# A minibinder against a Poribacteria aspartyl protease

The starting design is a 72-residue minibinder that lays its second strand alongside a strand of the target, an aspartyl protease from a Poribacteria bacterium. Its first strand, first helix and loops add side-chain packing around this pairing. All structures and binding effects described here come from computation, with nothing measured at the bench.

Target sequence: MGSVSFNPSGELIVLRLQVGGADPDPDTFRNVTVALDTGATITIIPSQVLIALGYDLLNPEDRVQLLTASGPAFAKRINVRRLTAIGETIENIDVLCHDLPGNSPIKGLLGLNFLRHFNVNISFSTGTIELLPR

Starting binder: GALFLNPLAELKDGSYVAFLFVPDPSLSDEENRRAARAFLARYRRQIDEFIRQSVNPAELRRKLERLRRYAQ

Modelled complex:
């Protein structure tokens, strides 16, 4: 079970997502500010974060056509070694590599492919999120 | 959440598509809804084509419905 606090008055539920590096060293990681988004099928992480962590983004067979407000683009689907959020870790999980608009207060999205592993409890009265075993 | 990251959909040729609309928190709700309408209008033809080519068209329609309701 893991737990984290968030601003219950905010327009977004903003969290810290820890992304593990491509190598197995547990000290290789980056934190990404993300929004919890139950409307997102798959977690989104910025390209620069994944490059800095040693992931190889030159894989044309994992391209995803992405339609954005600024036009069509391609995002790469990559498997990351681990993601940690809300005190819980999922290993070997797919993400989309994409950069959100530069003026956005969030840099990525924590989606259902992470959240579905848990019973998710959100309390706006206490500003807490808990992840419990399913 | 307020974000409308579209689900990942598989197409019949084995490729994937997603739609990404992110409301701008510096804009009013009305401005963001207008941007969502513009987004849907911009990609109207591509949406129809991707639904036609999706391995599960009904699922893709349902996943897009959240964005359509937001844009109303």
């Amino acid at each position: 079970m893991g737990s984290v606090s968030f601003n219950p008055s905010g327009e977004l539920i903003v969290l810290r997502l820890q992304v593990g590096g491509a190598d197995p060293d547990p000290d290789t990681f980056r934190n990404v500010t993300v929004a919890l988004d139950t409307g997102a099928t798959i977690t989104i992480i910025p390209s620069q974060v994944l490059i800095a962590l040693g992931y190889d983004l030159l894989n044309p067979e994992d391209r995803v056509q992405l339609l954005t407000a600024s036009g069509p683009a391609f995002a790469k689907r990559i498997n990351v070694r681990r993601l940690t959020a809300i005190g819980e870790t999922i290993e070997n999980i797919d993400v989309l590599c994409h950069d959100l608009p530069g003026n956005s207060p969030i840099k990525g999205l924590l989606g259902l492919n992470f959240l579905r592993h848990f019973n998710v409890n959100i309390s706006f009265s206490t500003g807490t999120i808990e992840l419990l075993p399913r | 959440g307020a974000l409308f990251l579209n689900p990942l959909a598989e197409l019949k040729d084995g490729s994937y598509v997603a739609f990404l609309f992110v409301p701008d928190p510096s804009l009013s709700d009305e401005e963001n809804r207008r941007a969502a309408r513009a987004f849907l209008a911009r990609y109207r033809r591509q949406i129809d084509e991707f639904i036609r080519q999706s391995v599960n068209p009904a699922e893709l329609r349902r996943k897009l419905e959240r964005l359509r309701r937001y844009a109303q």

Each variant is built on the running best and compared with it, and only improvements are carried forward.

## The paired strand and its surroundings

L20A shortens a second-strand leucine that rests against target L66, H98 and L100 and shares a backbone hydrogen bond with L67. The modelled interaction gets weaker. The variant cannot be placed reliably, so lost hydrophobic packing is only a plausible explanation.

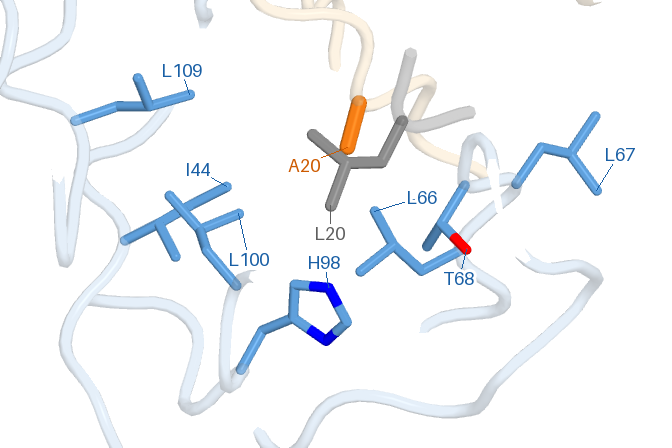
L20A near target L66, H98 and L100, with the old side chain gray, the new one orange and target residues blue. Throughout, dashed lines are the polar contacts of just the one model drawn; the text counts only contacts that most of the models share.

R42K replaces a first-helix arginine that hydrogen-bonds to the backbone of target A69. Predicted binding is essentially unchanged. Lysine makes the same bond, suggesting that either long, positive donor serves.

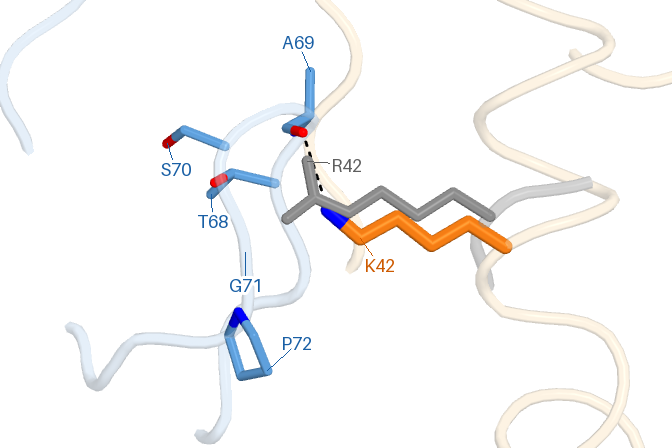
R42K beside target T68, A69 and S70.

L3N+V17T changes a loop leucine lying against target L12, D37, I106 and L109, and a second-strand valine touching target Q65. The pair is expected neither to help nor to hurt. Binder N3 only grazes target L36 through G39, while binder T17 hydrogen-bonds to the Q65 backbone. New packing by binder N6 on target L109, and binder V22 on target L100 and I106, may offset the missing leucine.

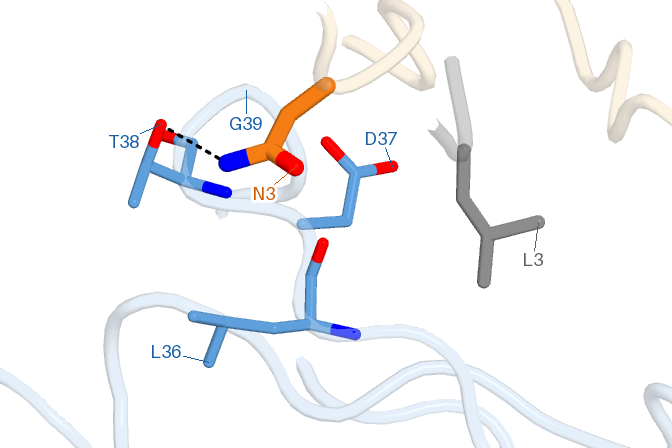
L3N near target L36 through G39, with the old binder laid onto the new pose.

P25F exchanges a loop proline that touches target P105. The modelled interaction gets stronger, and this becomes the running best. The phenylalanine reaches target L12 and S104 as well as P105, and binder F4 settles against target L12, I106 and L109, partly replacing binder L3. The larger ring probably covers surface that proline cannot reach.

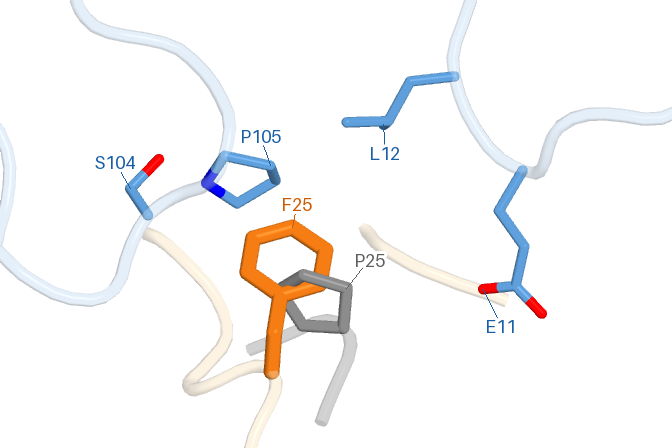
P25F among target L12, S104 and P105.

## The two binder strands

N6H alters a first-strand asparagine that pairs with the backbone of target G39 and T41, contacts A40 and I44, and hydrogen-bonds to the I42 backbone. The substitution is expected to hurt. Histidine retains these contacts except the T41 pairing, perhaps because its rigid ring nudges the strand out of line.

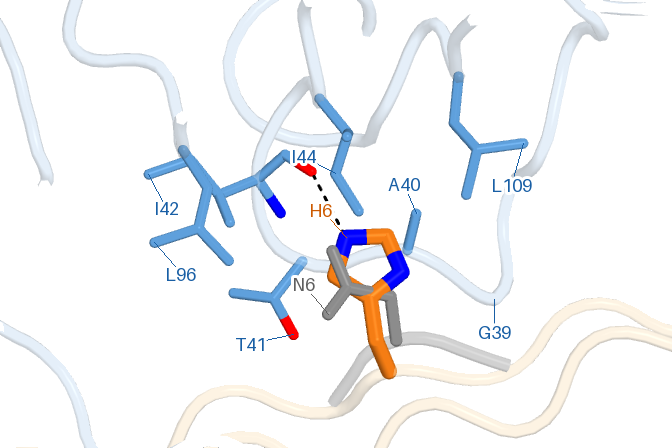
N6H beside target G39, T41 and I42.

F19L replaces a second-strand ring lying against target L67. The modelled interaction holds steady. Leucine also reaches L67, and although some contacts shift elsewhere, an aromatic side chain seems unnecessary here.

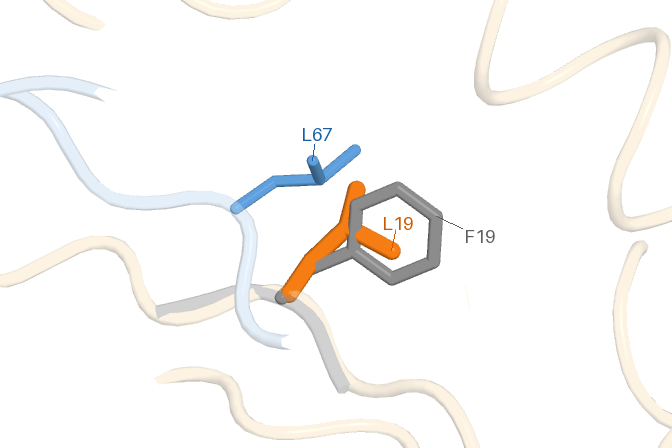
F19L next to target L67.

A18W enlarges a second-strand alanine whose backbone hydrogen-bonds to target Q65 and L67. The modelled interaction gets much weaker. Tryptophan keeps those bonds and adds contact with target I42, L66 and L96, but binder N6 loses its bonds to the target T41 and I42 backbones. The bulky ring probably crowds the interface and disturbs the first strand.

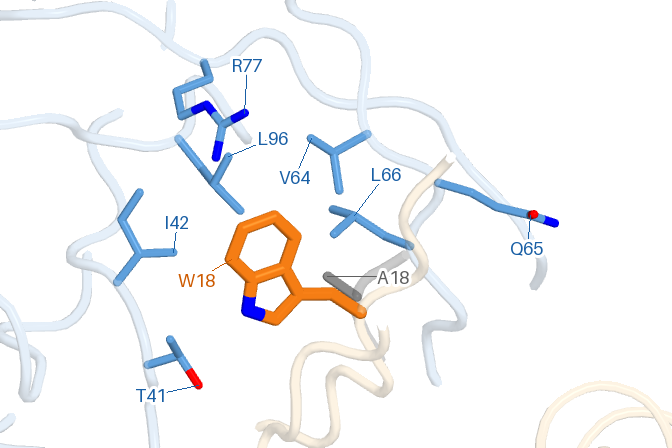
A18W among target I42, L66 and L96.

N6Y+R42W replaces both the asparagine paired with target G39 and T41 and the arginine bonded to target A69. Together they are expected to hurt badly. Tyrosine keeps the pairing and extends to target L66 and L96 but lacks the bond to I42, while tryptophan finds no lasting contact. Crowding at position 6, the lost A69 bond or both could be responsible.

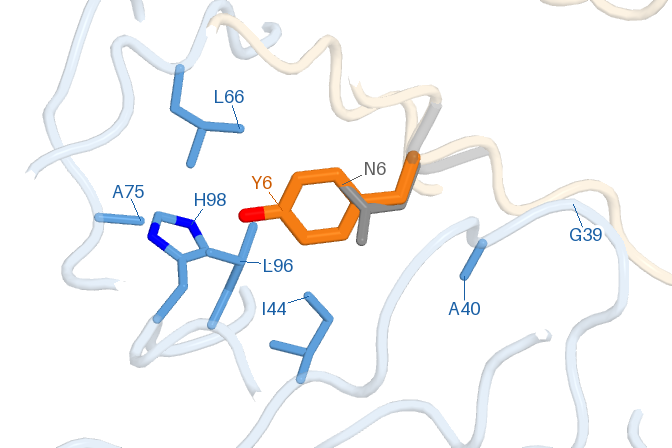
N6Y near target A40, I44, L66 and L96.

N6I puts a branched, nonpolar residue in place of that same asparagine, with its hydrogen bond to target I42. Predicted binding stays about level. Isoleucine gives up that bond, preserves the pairing with target G39 and T41, and lies against A40, I44 and L109. Compact shape may therefore matter more than polarity here. The running best still carries only P25F.

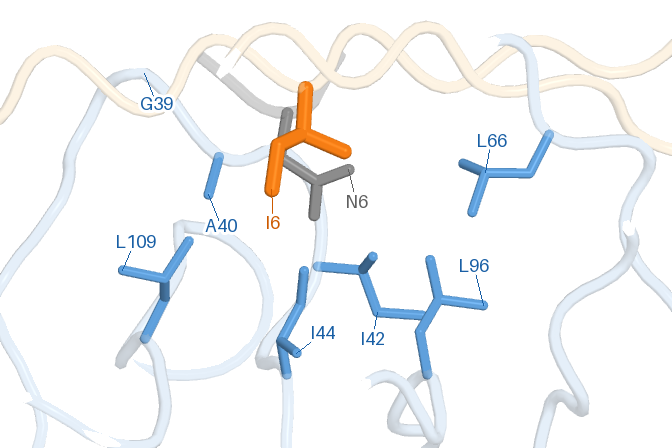
N6I among target A40, I44 and L109.

## The amino terminus and the loop at position 25

A2P+P7A changes a loop alanine that skims target E11 and L12, and a first-strand proline that skims target G39 and T41. The pair is expected to help, and both substitutions join the running best. Binder P2 now sits against E11 and L12, while A7 only brushes T41. Binder N6 loses its pairing with target G39 but gains a bond to T41. Better terminal packing or a less constrained strand could explain the gain, and neither substitution can be credited alone.

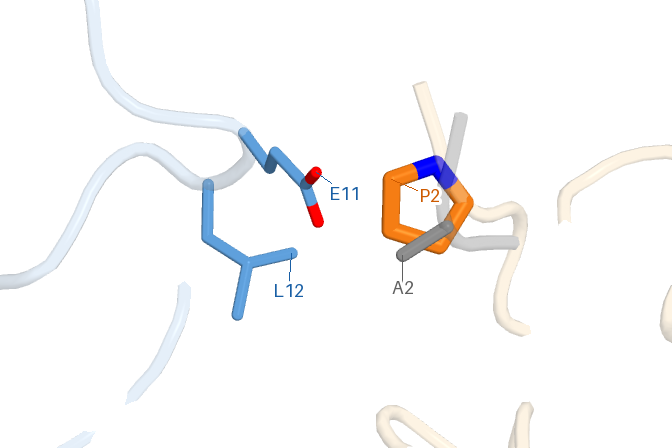
A2P beside target E11 and L12.

F25P restores proline where phenylalanine now touches target L12 and P105. The modelled interaction weakens. Proline loses L12 and scarcely reaches P105, supporting the inference that the ring supplies useful nonpolar coverage.

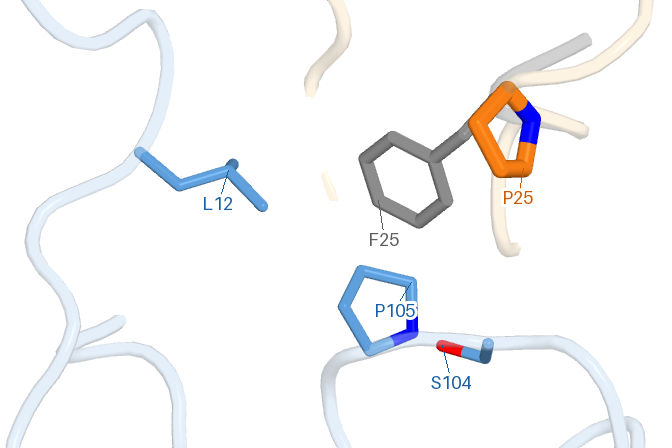
F25P near target L12, S104 and P105.

## Side chains around the target strand

A18Q lengthens the alanine paired with target Q65 and L67. A large loss of binding is predicted. Glutamine maintains the backbone bonds and presses against target L66 and L96. Since a flexible polar side chain and a large aromatic one both fare poorly, limited room is the likeliest shared cause.

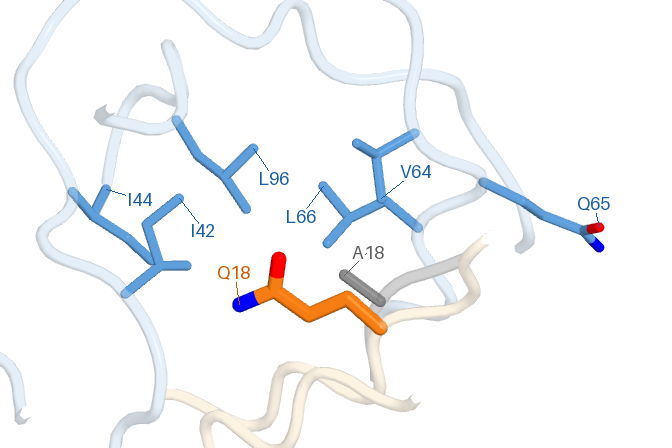
A18Q among target Q65, L66 and L96.

V17F enlarges the neighbouring valine, which touches target Q65 and L67. Here the modelled interaction strengthens, and the substitution is kept. Phenylalanine contacts only L67, while binder L5 meets target G39 and binder N6 regains its G39 pairing. Other contacts disappear, including that of binder L20 with target L66, so the contacts offer no clear explanation.

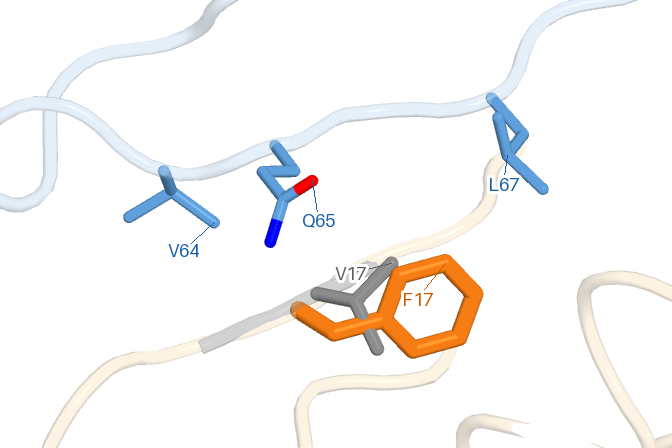
V17F beside target Q65 and L67.

L8A trims a first-strand leucine that rests on target T41 and I42. This is expected to hurt greatly. Alanine still touches both residues, but a methyl group presumably buries much less of their surface.

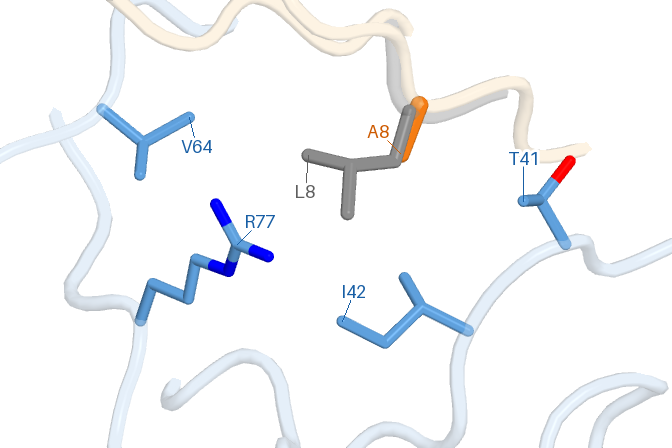
L8A near target T41, I42 and V64.

L8F places a ring at the same site, where leucine meets target T41 and I42. The modelled interaction gets stronger, making this the running best. Phenylalanine keeps both contacts and extends to target V64, R77 and L96, while binder F17 picks up target Q65. Taken with the alanine result, this suggests a roomy, largely nonpolar pocket that rewards filling.

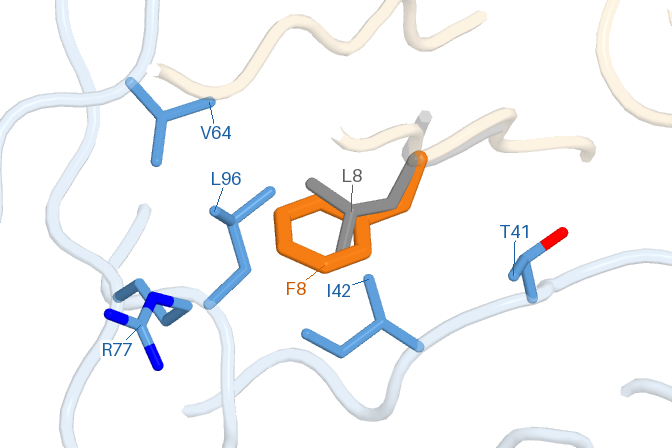
L8F among target T41, I42, V64, R77 and L96.

## The second helix

K63E reverses the charge of a lysine that hydrogen-bonds to target T41 and the backbone of G39. The change is expected to hurt. Glutamate still bonds to T41 but loses G39, and binder E59 loses its own T41 bond. A carboxylate cannot donate to a backbone carbonyl and may repel E59, costs that apparently outweigh new contacts elsewhere.

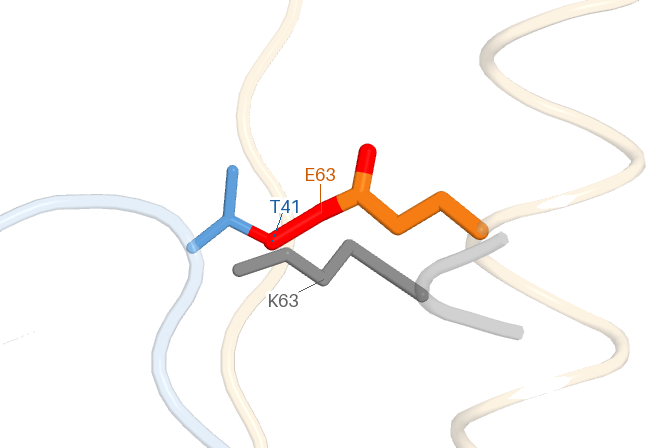
K63E beside target T41, with the old binder laid onto the new pose.

## The whole interface

The best design overall carries A2P+P7A+L8F+V17F+P25F. Its interface is predicted with confidence, and its modelled interaction is much stronger than that of the starting design.

Final binder: GPLFLNAFAELKDGSYFAFLFVPDFSLSDEENRRAARAFLARYRRQIDEFIRQSVNPAELRRKLERLRRYAQ

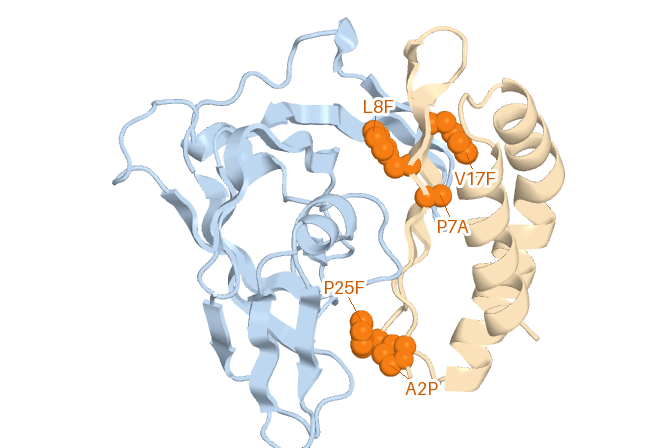
The final complex, with the target pale blue, the binder pale orange and side chains that differ from the start as orange spheres.

The predictions favor a binder anchored by backbone pairing: positions 16, 18 and 20 along target Q65 and L67, and position 6 along target G39 and T41. On that frame they favor phenylalanine at 8 for the pocket around target I42, V64 and L96, at 17 over target L67, and at 25 against target P105. Leucine is preferred to alanine at 20, lysine to glutamate at 63, and proline at 2 is favored in combination with alanine at 7. Binder F4, Y16, F39, Y43 and F50 add aromatic packing, though no variant tests them.

Position 19 accepts leucine or phenylalanine, 42 lysine or arginine, and 6 asparagine or isoleucine. The predictions argue against enlarging A18, shrinking the side chains at 8 or 20, placing an acid at 63 and, less certainly, putting a ring at 6. Added bulk is expected to help only where the target has room for it.